# Editing an antibody Fv against a DUF5067 domain-containing protein

An aspartate wedged between a second aspartate and a lysine marks the binding site on this DUF5067 domain-containing protein. The binder is an antibody Fv that covers this charged loop and the surface beside it.

Target: MTKVSFYNGLTADDKKLIVFDYEITNKTNKQIDAIAGWQAVFKAYQSNPNTAGELTVGALPADTSEQILNDQTQTIKKGGTVHCRAAYELASDTKNVTLKAYKGDGGRYLGKHVYKIGTFQDQEFDVGVN

Starting design: VH: QVQLQESGPGLVAPSQSLSITCTVSGFSLTSYGVNWVRQPPGKGLEWLGMITRRGITAYNSALKSRLSISKDNSKSQVFLKMNSLHTDDTARYYCARAENSGLRYWGQGTTVTVSS VL: DIVLTQSPASLSASVGETVTITCRASGNVLNLVAWYQQKQGKSPQLLVYYADNLADGVPSRFSGSGSGTQYSLKINSLQPDDFGSYYCQHNFARFTFGGGTKLEIK

Computed backbone of the complex, before any changes:
């Protein structure tokens, strides 16, 4: 199951993001790098009149847990499941995001999902050192 | 004009705590986050952590147990605290503001020496 | 964590030469790579972001390139002001710097 969230102000450079939270299970006899696995299959888009509209991969939001950060950078054993995040910088605050799937980089198109822009997670935590 | 300026204690004894203040001007801490980076003498840059404009912190995993970053938006100040100092913590400490995944604006840094 | 290995660690060159500094990542950093110049006793200055974009005010003789796990900074026609230390950095999940490259005048 993929959970989609929209963030504003949770990166060091203040980028607006769409963030995919997903689990990946390695059912193969090969060990899998979760980051490489997602990037080989998925590309994100927001259409515009002049270009294909592929979104720039973004830095993960600051609220990403240490467990996700550690697990997704490790090789996944057969039968293993890890929770991962992928982030993309939004080009538009209003247009739908299309996530397209391919069989590897430059491979056969497998399908798409369309996500409407949701409510941005505009959480401001004043952690107060006073 | 975007400016960041670090202020720290200079000399600190081992096992004590380090507190450094980053004072910013030309921008609001409600609009931009701040990063901390250190550099031991003659050595490379090491990222310590950051605080976002929303107040969420992230830390270098090797140092996380000893670090705390906080801020006061109304005073335009960001605070770095490091506990249980070792002589290896001797370094120049910088605060910096990121832009487009790079650290675009840097303070001049403040030198902290940890010595008995 | 994804580690950055810079090479060479030091380099001697003459004014007018062209040099290339490399940065190898232990995993794909998705072009979230920046390059910095640091002159002796000064704060670092951003040169390149997103692997190949020049920061404002950086001369065009600097260029960044790369993808996946391998990135490079090229300096054409070295000027006297270009000598100093150079660092790569990624921020895919956390900011991580390479070990640095010292560029010295021959």
């Amino acid at each position: 199951m993929t959970k989609v969230s929209f963030y504003n102000g949770l990166t060091a450079d203040d980028k607006k993001l769409i963030v995919f939270d997903y689990e990946i299970t390695n059912k193969t006899n090969k060990q899998i790098d979760a980051i490489a696995g997602w990037q080989a299959v998925f590309k994100a888009y927001q259409s515009n009149p002049n270009t294909a509209g592929e979104l720039t991969v973004g830095a993960l939001p600051a609220d990403t847990s240490e467990q996700i950060l550690n697990d997704q950078t490790q090789t996944i054993k057969k039968g293993g499941t890890v929770h991962c995040r992928a982030a993309y910088e939004l080009a538009s605050d209003t247009k739908n995001v299309t996530l397209k799937a391919y069989k590897g980089d430059g491979g056969r198109y497998l399908g798409k999902h369309v996500y409407k822009i949701g409510t941005f997670q505009d959480q401001e935590f004043d952690v107060g050192v006073n | 004009q975007v400016q960041l300026q670090e202020s720290g204690p200079g000399l600190v004894a081992p096992s004590q705590s380090l507190s450094i203040t980053c004072t910013v001007s030309g921008f609001s801490l409600t609009s931009y986050g701040v990063n901390w980076v250190r550099q031991p003498p003659g050595k490379g840059l090491e990222w310590l952590g950051m605080i976002t404009r929303r107040g969420i912190t992230a830390y270098n995993s090797a140092l996380k147990s000893r670090l705390s970053i906080s801020k006061d938006n109304s005073k335009s100040q960001v605070f770095l605290k490091m506990n249980s100092l070792h002589t290896d913590d001797t370094a120049r400490y910088y605060c910096a503001r990121a832009e487009n995944s790079g650290l675009r604006y840097w303070g001049q840094g403040t030198t902290v020496t940890v010595s008995s | 964590d994804i580690v950055l290995t810079q090479s060479p660690a030091s380099l001697s060159a003459s004014v007018g030469e062209t040099v290339t500094i490399t940065c190898r990542a232990s995993g794909n950093v998705l072009n979230l790579v920046a390059w910095y110049q640091q002159k002796q006793g000064k704060s670092p200055q951003l040169l390149v972001y997103y692997a190949d974009n020049l920061a404002d005010g950086v001369p065009s003789r600097f260029s960044g390139s790369g993808s996946g796990t391998q990135y490079s900074l090229k300096i054409n026609s070295l000027q006297p002001d270009d000598f100093g230390s150079y660092y790569c950095q990624h921020n895919f999940a956390r900011f991580t710097f390479g070990g640095g490259t010292k560029l010295e005048i021959k």

That aspartate is D14, flanked by D13 and K15. Target residues have no prefix, while binder residues take H: (heavy) or L: (light) and are numbered sequentially along each chain. All structures and binding effects here are computed rather than measured. Each round is compared with the baseline, the best design up to that point.

## Round 1: H:R53I + H:R54S + H:N100V

Per the model, H:R53I + H:R54S + H:N100V probably lowers affinity, so the starting design remains the baseline. H:I53 loses the arginine's salt bridge to D14 and hydrogen bond to N8, and H:V100 loses the hydrogen bond to K15. H:S54 still touches D122 but cannot pair with its charge. The pose shifts, plausibly because these polar anchors disappear together.

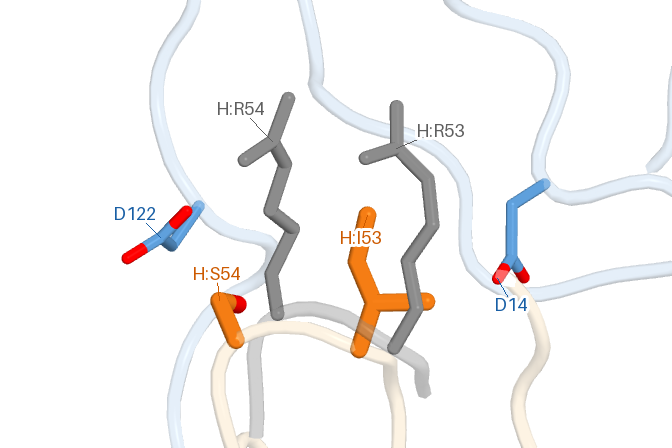
H:R54S and H:R53I near D14 and D122, with the old binder laid onto the new pose, old side chains gray, new ones orange and target residues blue. Throughout, dashed lines are the polar contacts of just the one model drawn; the text goes by what most predictions agree on, which may be fewer bonds.

## Round 2: H:R54I + L:N91H

H:R54I + L:N91H is predicted to be affinity-enhancing and becomes the baseline. In CDR-H2, H:I54 gives up the D122 salt bridge but still rests against G9, L10 and D122. In CDR-L3, L:H91 settles against A59, which asparagine only grazed. H:T52 also gains a hydrogen bond to the G9 backbone. Closer packing may outweigh the lost charge pair, though neither edit is isolated.

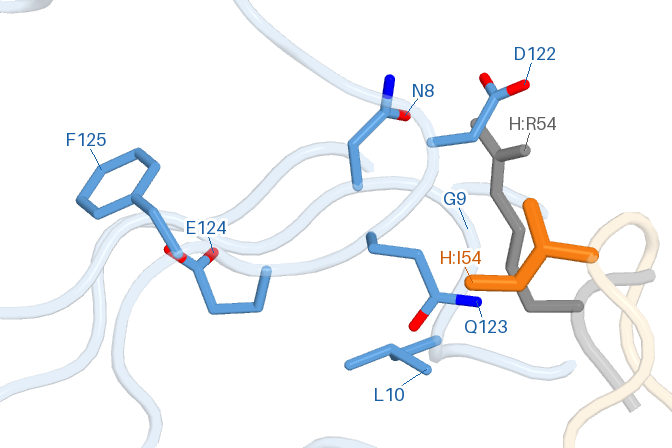
H:R54I with G9, L10, D122 and F125.

## Round 3: H:M50G + L:N28F + L:L32M

Carrying H:M50G + L:N28F + L:L32M, the binder is severely impaired in predicted binding, and the edits are dropped. In the baseline, H:M50 meets A12 and A62, L:N28 meets I35, and L:L32 meets A59. The variant cannot be placed reliably, so its contacts are unknown. A cavity left by glycine is one possible cause.

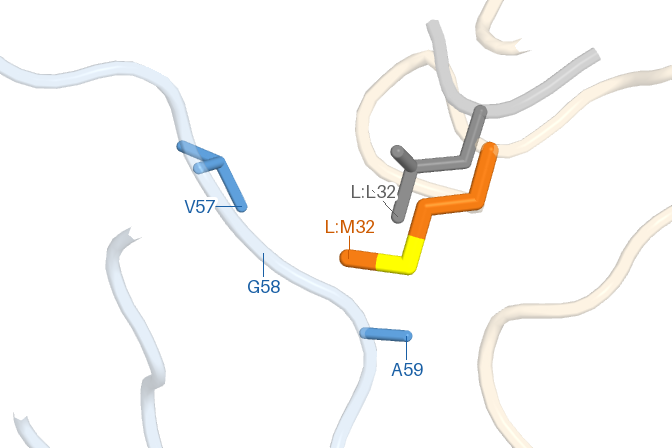
L:L32M with V57, G58 and A59.

## Round 4: H:R53K

The model suggests that H:R53K does not alter affinity, and arginine stays. Lysine keeps the N8 hydrogen bond and G9 contact, and touches D14 without a salt bridge. The H:G33 backbone gains a hydrogen bond to D14, which may compensate.

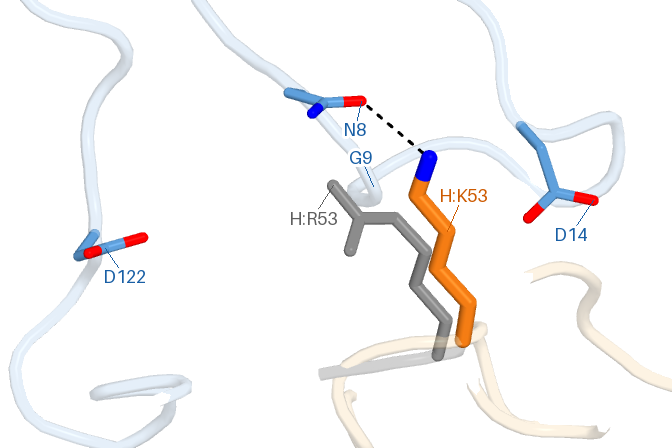
H:R53K with N8, G9, D14 and D122.

## Round 5: H:S101T + L:N28S

The prediction classes H:S101T + L:N28S as strongly affinity-reducing, and the baseline stands. In CDR-H3, H:S101 hydrogen-bonds to D13 through both backbone and side chain, whereas threonine holds no lasting contact. L:S28 still meets I35. The pose shifts, and CDR-H2 loses contacts with N8, G9 and A12. Threonine's extra methyl may fit poorly beside D13, although the light-chain edit could contribute.

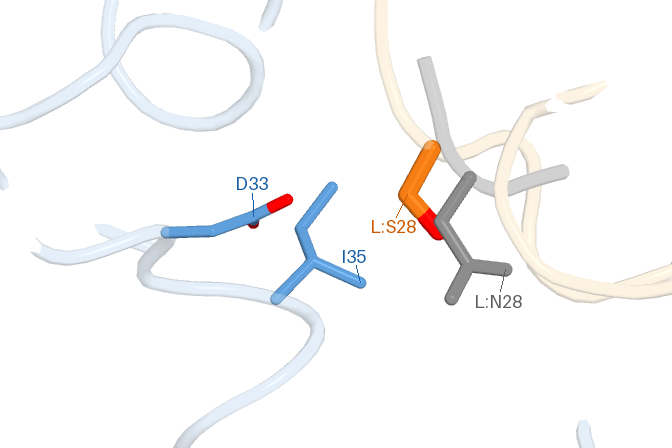
L:N28S with D33 and I35.

## Round 6: H:S101G + L:L32G

With H:S101G + L:L32G, modelled binding is weaker than the baseline's, and neither edit is kept. H:G101 retains the backbone bond to D13 but has no hydroxyl to offer it. In CDR-L1, L:G32 no longer reaches A59. Either loss, or glycine's added flexibility, could be responsible.

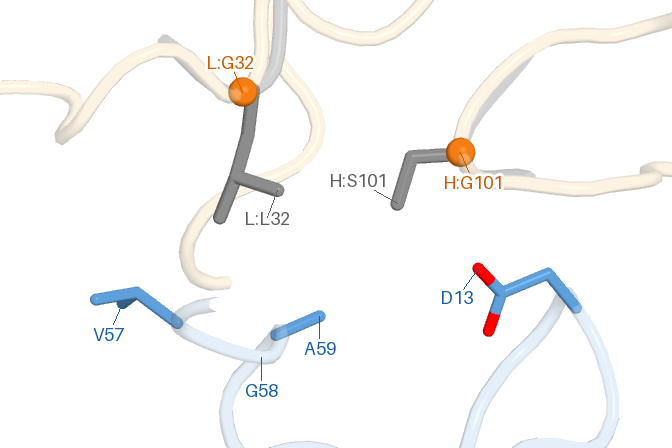
H:S101G and L:L32G with D13, V57, G58 and A59.

## Round 7: H:Y32H + H:G33S + L:F92Y

Per the model, H:Y32H + H:G33S + L:F92Y probably leaves affinity unchanged, so the baseline holds. In CDR-H1, H:H32 only brushes D14, while H:S33 adds hydrogen bonds to D14 and the T11 backbone. L:Y92 keeps the backbone pairing with L60 and hydrogen-bonds to Q72. Losing the salt bridges from H:R53 to D14 and L:R94 to E66 may cancel these gains.

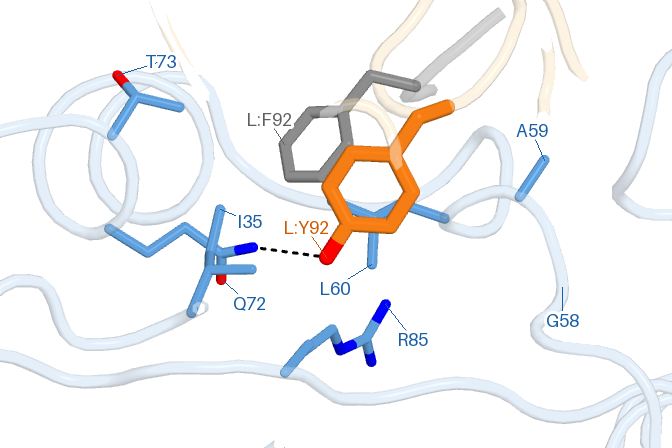
L:F92Y with I35, L60, Q72 and T73.

## Round 8: H:I56Y

H:I56Y is computed to be affinity-enhancing and joins the baseline. At this CDR-H2 position, isoleucine reaches only L10, whereas tyrosine spans L10, A62 and D63. Elsewhere, H:Y32 comes into contact with D14. This lone edit probably helps because its broad ring bridges separate target loops.

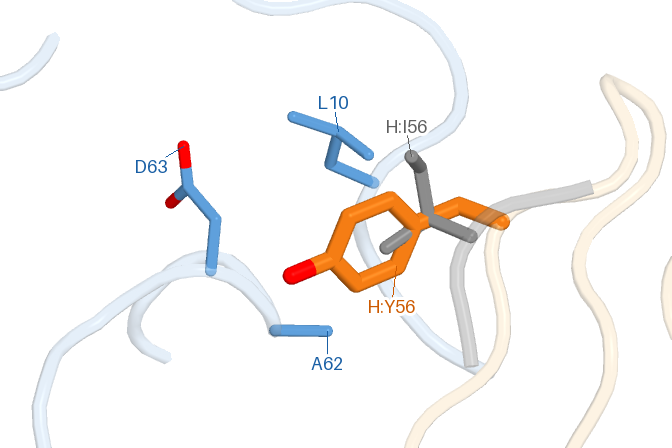
H:I56Y with L10, A62 and D63.

## Round 9: L:L30R + L:H91Y

Carrying L:L30R + L:H91Y, the binder is impaired in predicted binding, and the pair is discarded. L:R30 retains leucine's contacts with I35, Q39 and V57 but brings a charge to a largely nonpolar patch. L:Y91 only skims A59, where histidine sat closely. Hydrogen bonds from H:N100 to K15, the H:S101 backbone to D13 and L:Y50 to E89 disappear, suggesting that the larger side chains disturb the wider fit.

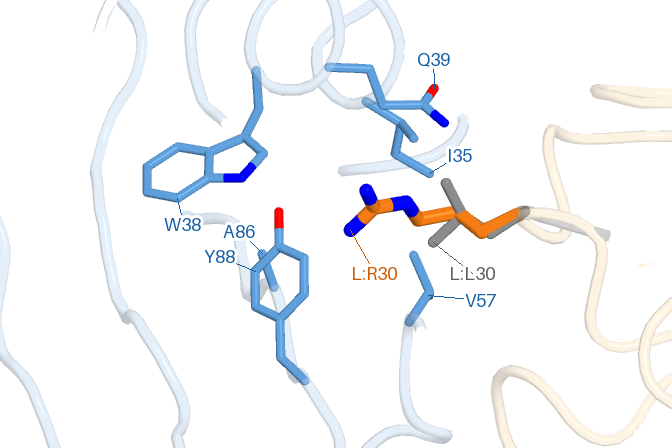
L:L30R with I35, Q39 and V57.

## Round 10: H:Y56Q

According to the model, H:Y56Q probably lowers affinity sharply, and tyrosine stays. Glutamine holds on to L10 but loses A62 and D63, and nearby H:I54 parts from G9. A flexible amide apparently cannot replace the flat ring, which supports the bridging interpretation of round 8.

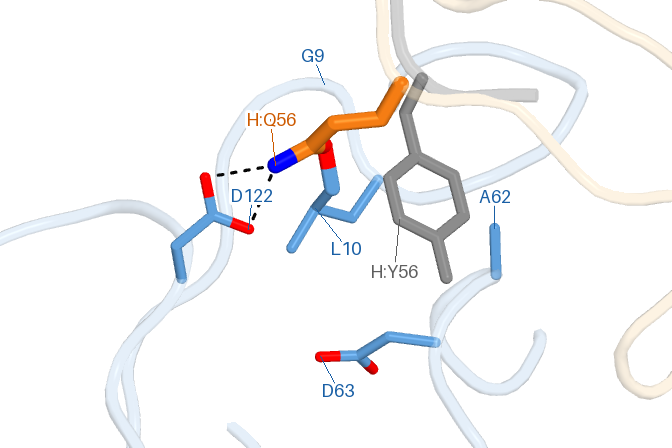
H:Y56Q with L10, A62 and D63.

## Round 11: H:Y32R + H:I54N + L:A93V

H:Y32R + H:I54N + L:A93V is predicted to be affinity-neutral and is not adopted. H:R32 touches D14 as tyrosine did. H:N54 trades contact with L10 and D122 for hydrogen bonds to the N8 and F125 backbones. L:V93 extends from L69 to L60 and A62, while H:Y56 loses D63 and L:F92 loses L69. Gains and losses appear to balance.

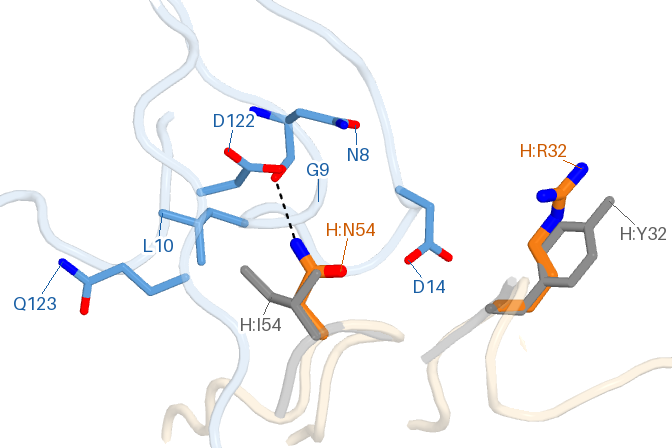
H:I54N and H:Y32R with N8, G9, L10, D14 and D122.

## Round 12: H:Y32H + L:F92Y

With H:Y32H + L:F92Y, computed binding is about level with the baseline, which stays. Histidine loosens the contact with D14. L:Y92 preserves the I35 and L60 interactions and again hydrogen-bonds to Q72, perhaps offsetting lost contact with L69 and T73.

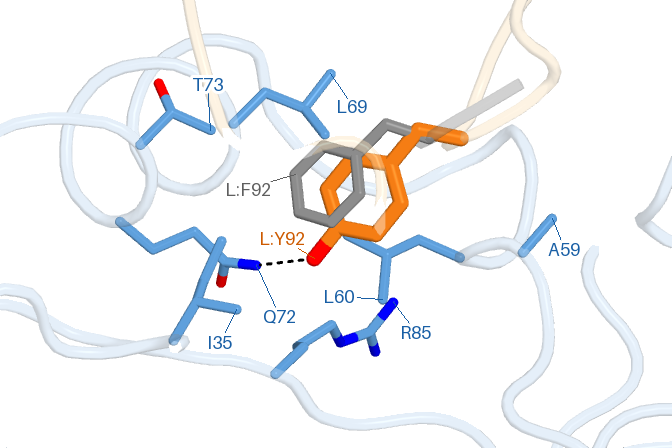
L:F92Y with I35, L60, L69, Q72 and T73.

## Round 13: H:S31P + L:F95M

Per the model, H:S31P + L:F95M probably does not alter affinity, and neither edit is carried forward. Proline, like serine, lies at the fringe of D14. In CDR-L3, methionine meets A12 more lightly than phenylalanine, and elsewhere the H:S101 side chain loses its bond to D13. The contacts do not clearly explain why these losses are tolerated.

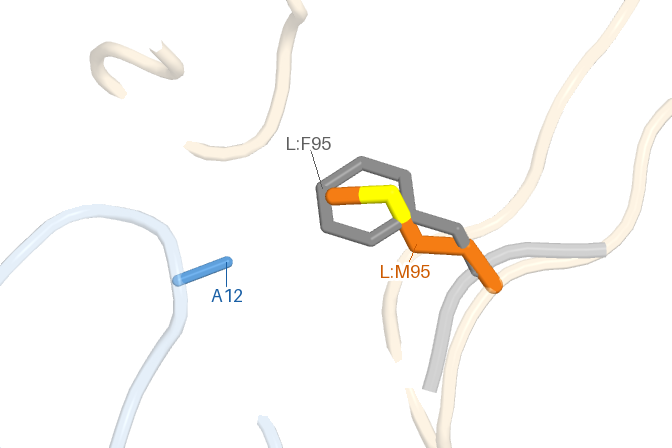
L:F95M with A12.

## Round 14: H:G33S + H:A58S + L:F95I

The prediction classes H:G33S + H:A58S + L:F95I as affinity-enhancing, making this the baseline. H:S33 supplements glycine's backbone bond to D14 with one from its hydroxyl. H:S58 remains marginal to A62, L:I95 maintains contact with A12, and L:H91 now reaches D13. The new hydrogen bond may help, but H:G33S also appears in the neutral round 7 and cannot take sole credit.

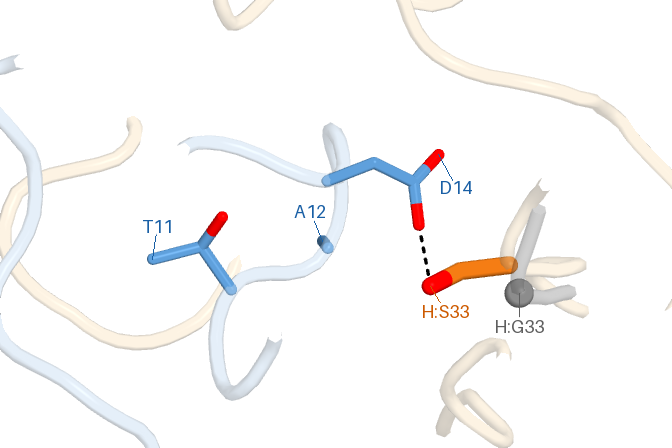
H:G33S with T11, A12 and D14.

## Round 15: H:A98M + L:R94K

Carrying H:A98M + L:R94K, the binder is essentially unchanged in predicted binding, so the baseline remains. In CDR-H3, methionine adds A12 to alanine's contact with D13, without evident benefit. Lysine preserves the E66 salt bridge, suggesting that either positive side chain serves.

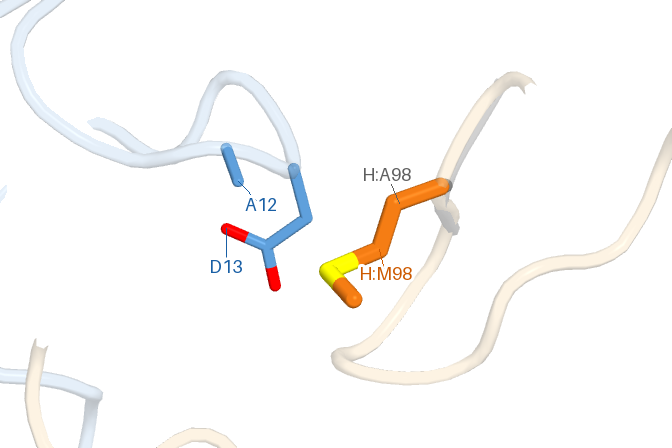
H:A98M with A12 and D13.

## Round 16: H:S58N

The model indicates that H:S58N has little effect on affinity, and serine stays. Asparagine lies against A62, which serine scarcely reaches, but this peripheral contact seems to add little.

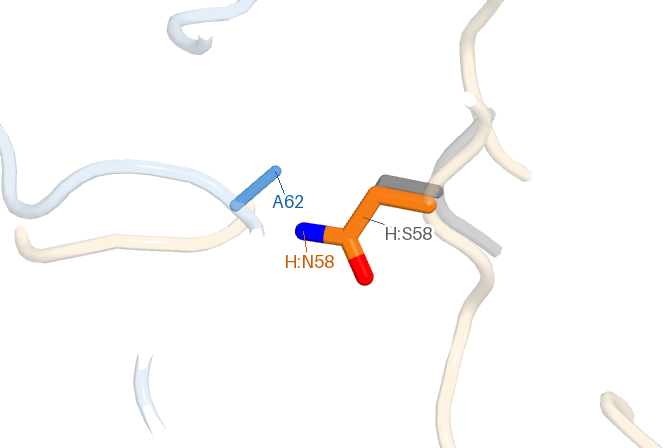
H:S58N with A62.

## The final design

The best design is the round 14 baseline, which is predicted to bind far better than the start. It carries H:G33S + H:R54I + H:I56Y + H:A58S + L:N91H + L:F95I.

Final design: VH: QVQLQESGPGLVAPSQSLSITCTVSGFSLTSYSVNWVRQPPGKGLEWLGMITRIGYTSYNSALKSRLSISKDNSKSQVFLKMNSLHTDDTARYYCARAENSGLRYWGQGTTVTVSS VL: DIVLTQSPASLSASVGETVTITCRASGNVLNLVAWYQQKQGKSPQLLVYYADNLADGVPSRFSGSGSGTQYSLKINSLQPDDFGSYYCQHHFARITFGGGTKLEIK

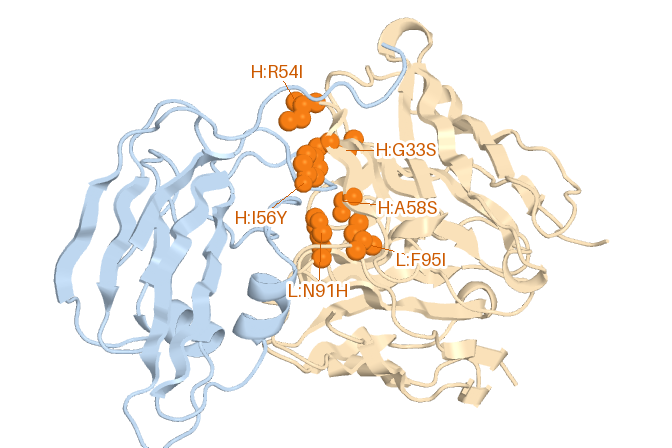
The whole final complex, with the target pale blue, the binder pale orange and side chains that differ from the start as orange spheres.

## What this target wants from a binder

The predictions favor hydrogen-bond donors around the charged loop: H:S101 at D13, H:S33 at D14, and arginine or lysine at H:53 beside N8 and D14. H:N100 complements them by accepting a bond from K15. The clearest single preference is for tyrosine at H:56, where the ring spans L10, A62 and D63 and outperforms both isoleucine and glutamine.

Around these anchors, the favored designs supply mostly nonpolar contact: H:M50 and L:I95 at A12, L:L30 at I35 and V57, and L:L32 and L:H91 at A59. Either phenylalanine or tyrosine suits L:92 beside I35 and L60, and either arginine or lysine suits L:94 opposite E66. H:54 needs no positive charge despite neighboring D122, and H:31, H:32, H:58 and H:98 tolerate the substitutions tried.

The predictions argue against glutamine at H:56. Less certainly, because the edits come in groups, they also disfavor nonpolar replacements at H:53 and H:100, threonine or glycine at H:101, glycine at H:50 or L:32, and arginine at L:30 together with tyrosine at L:91.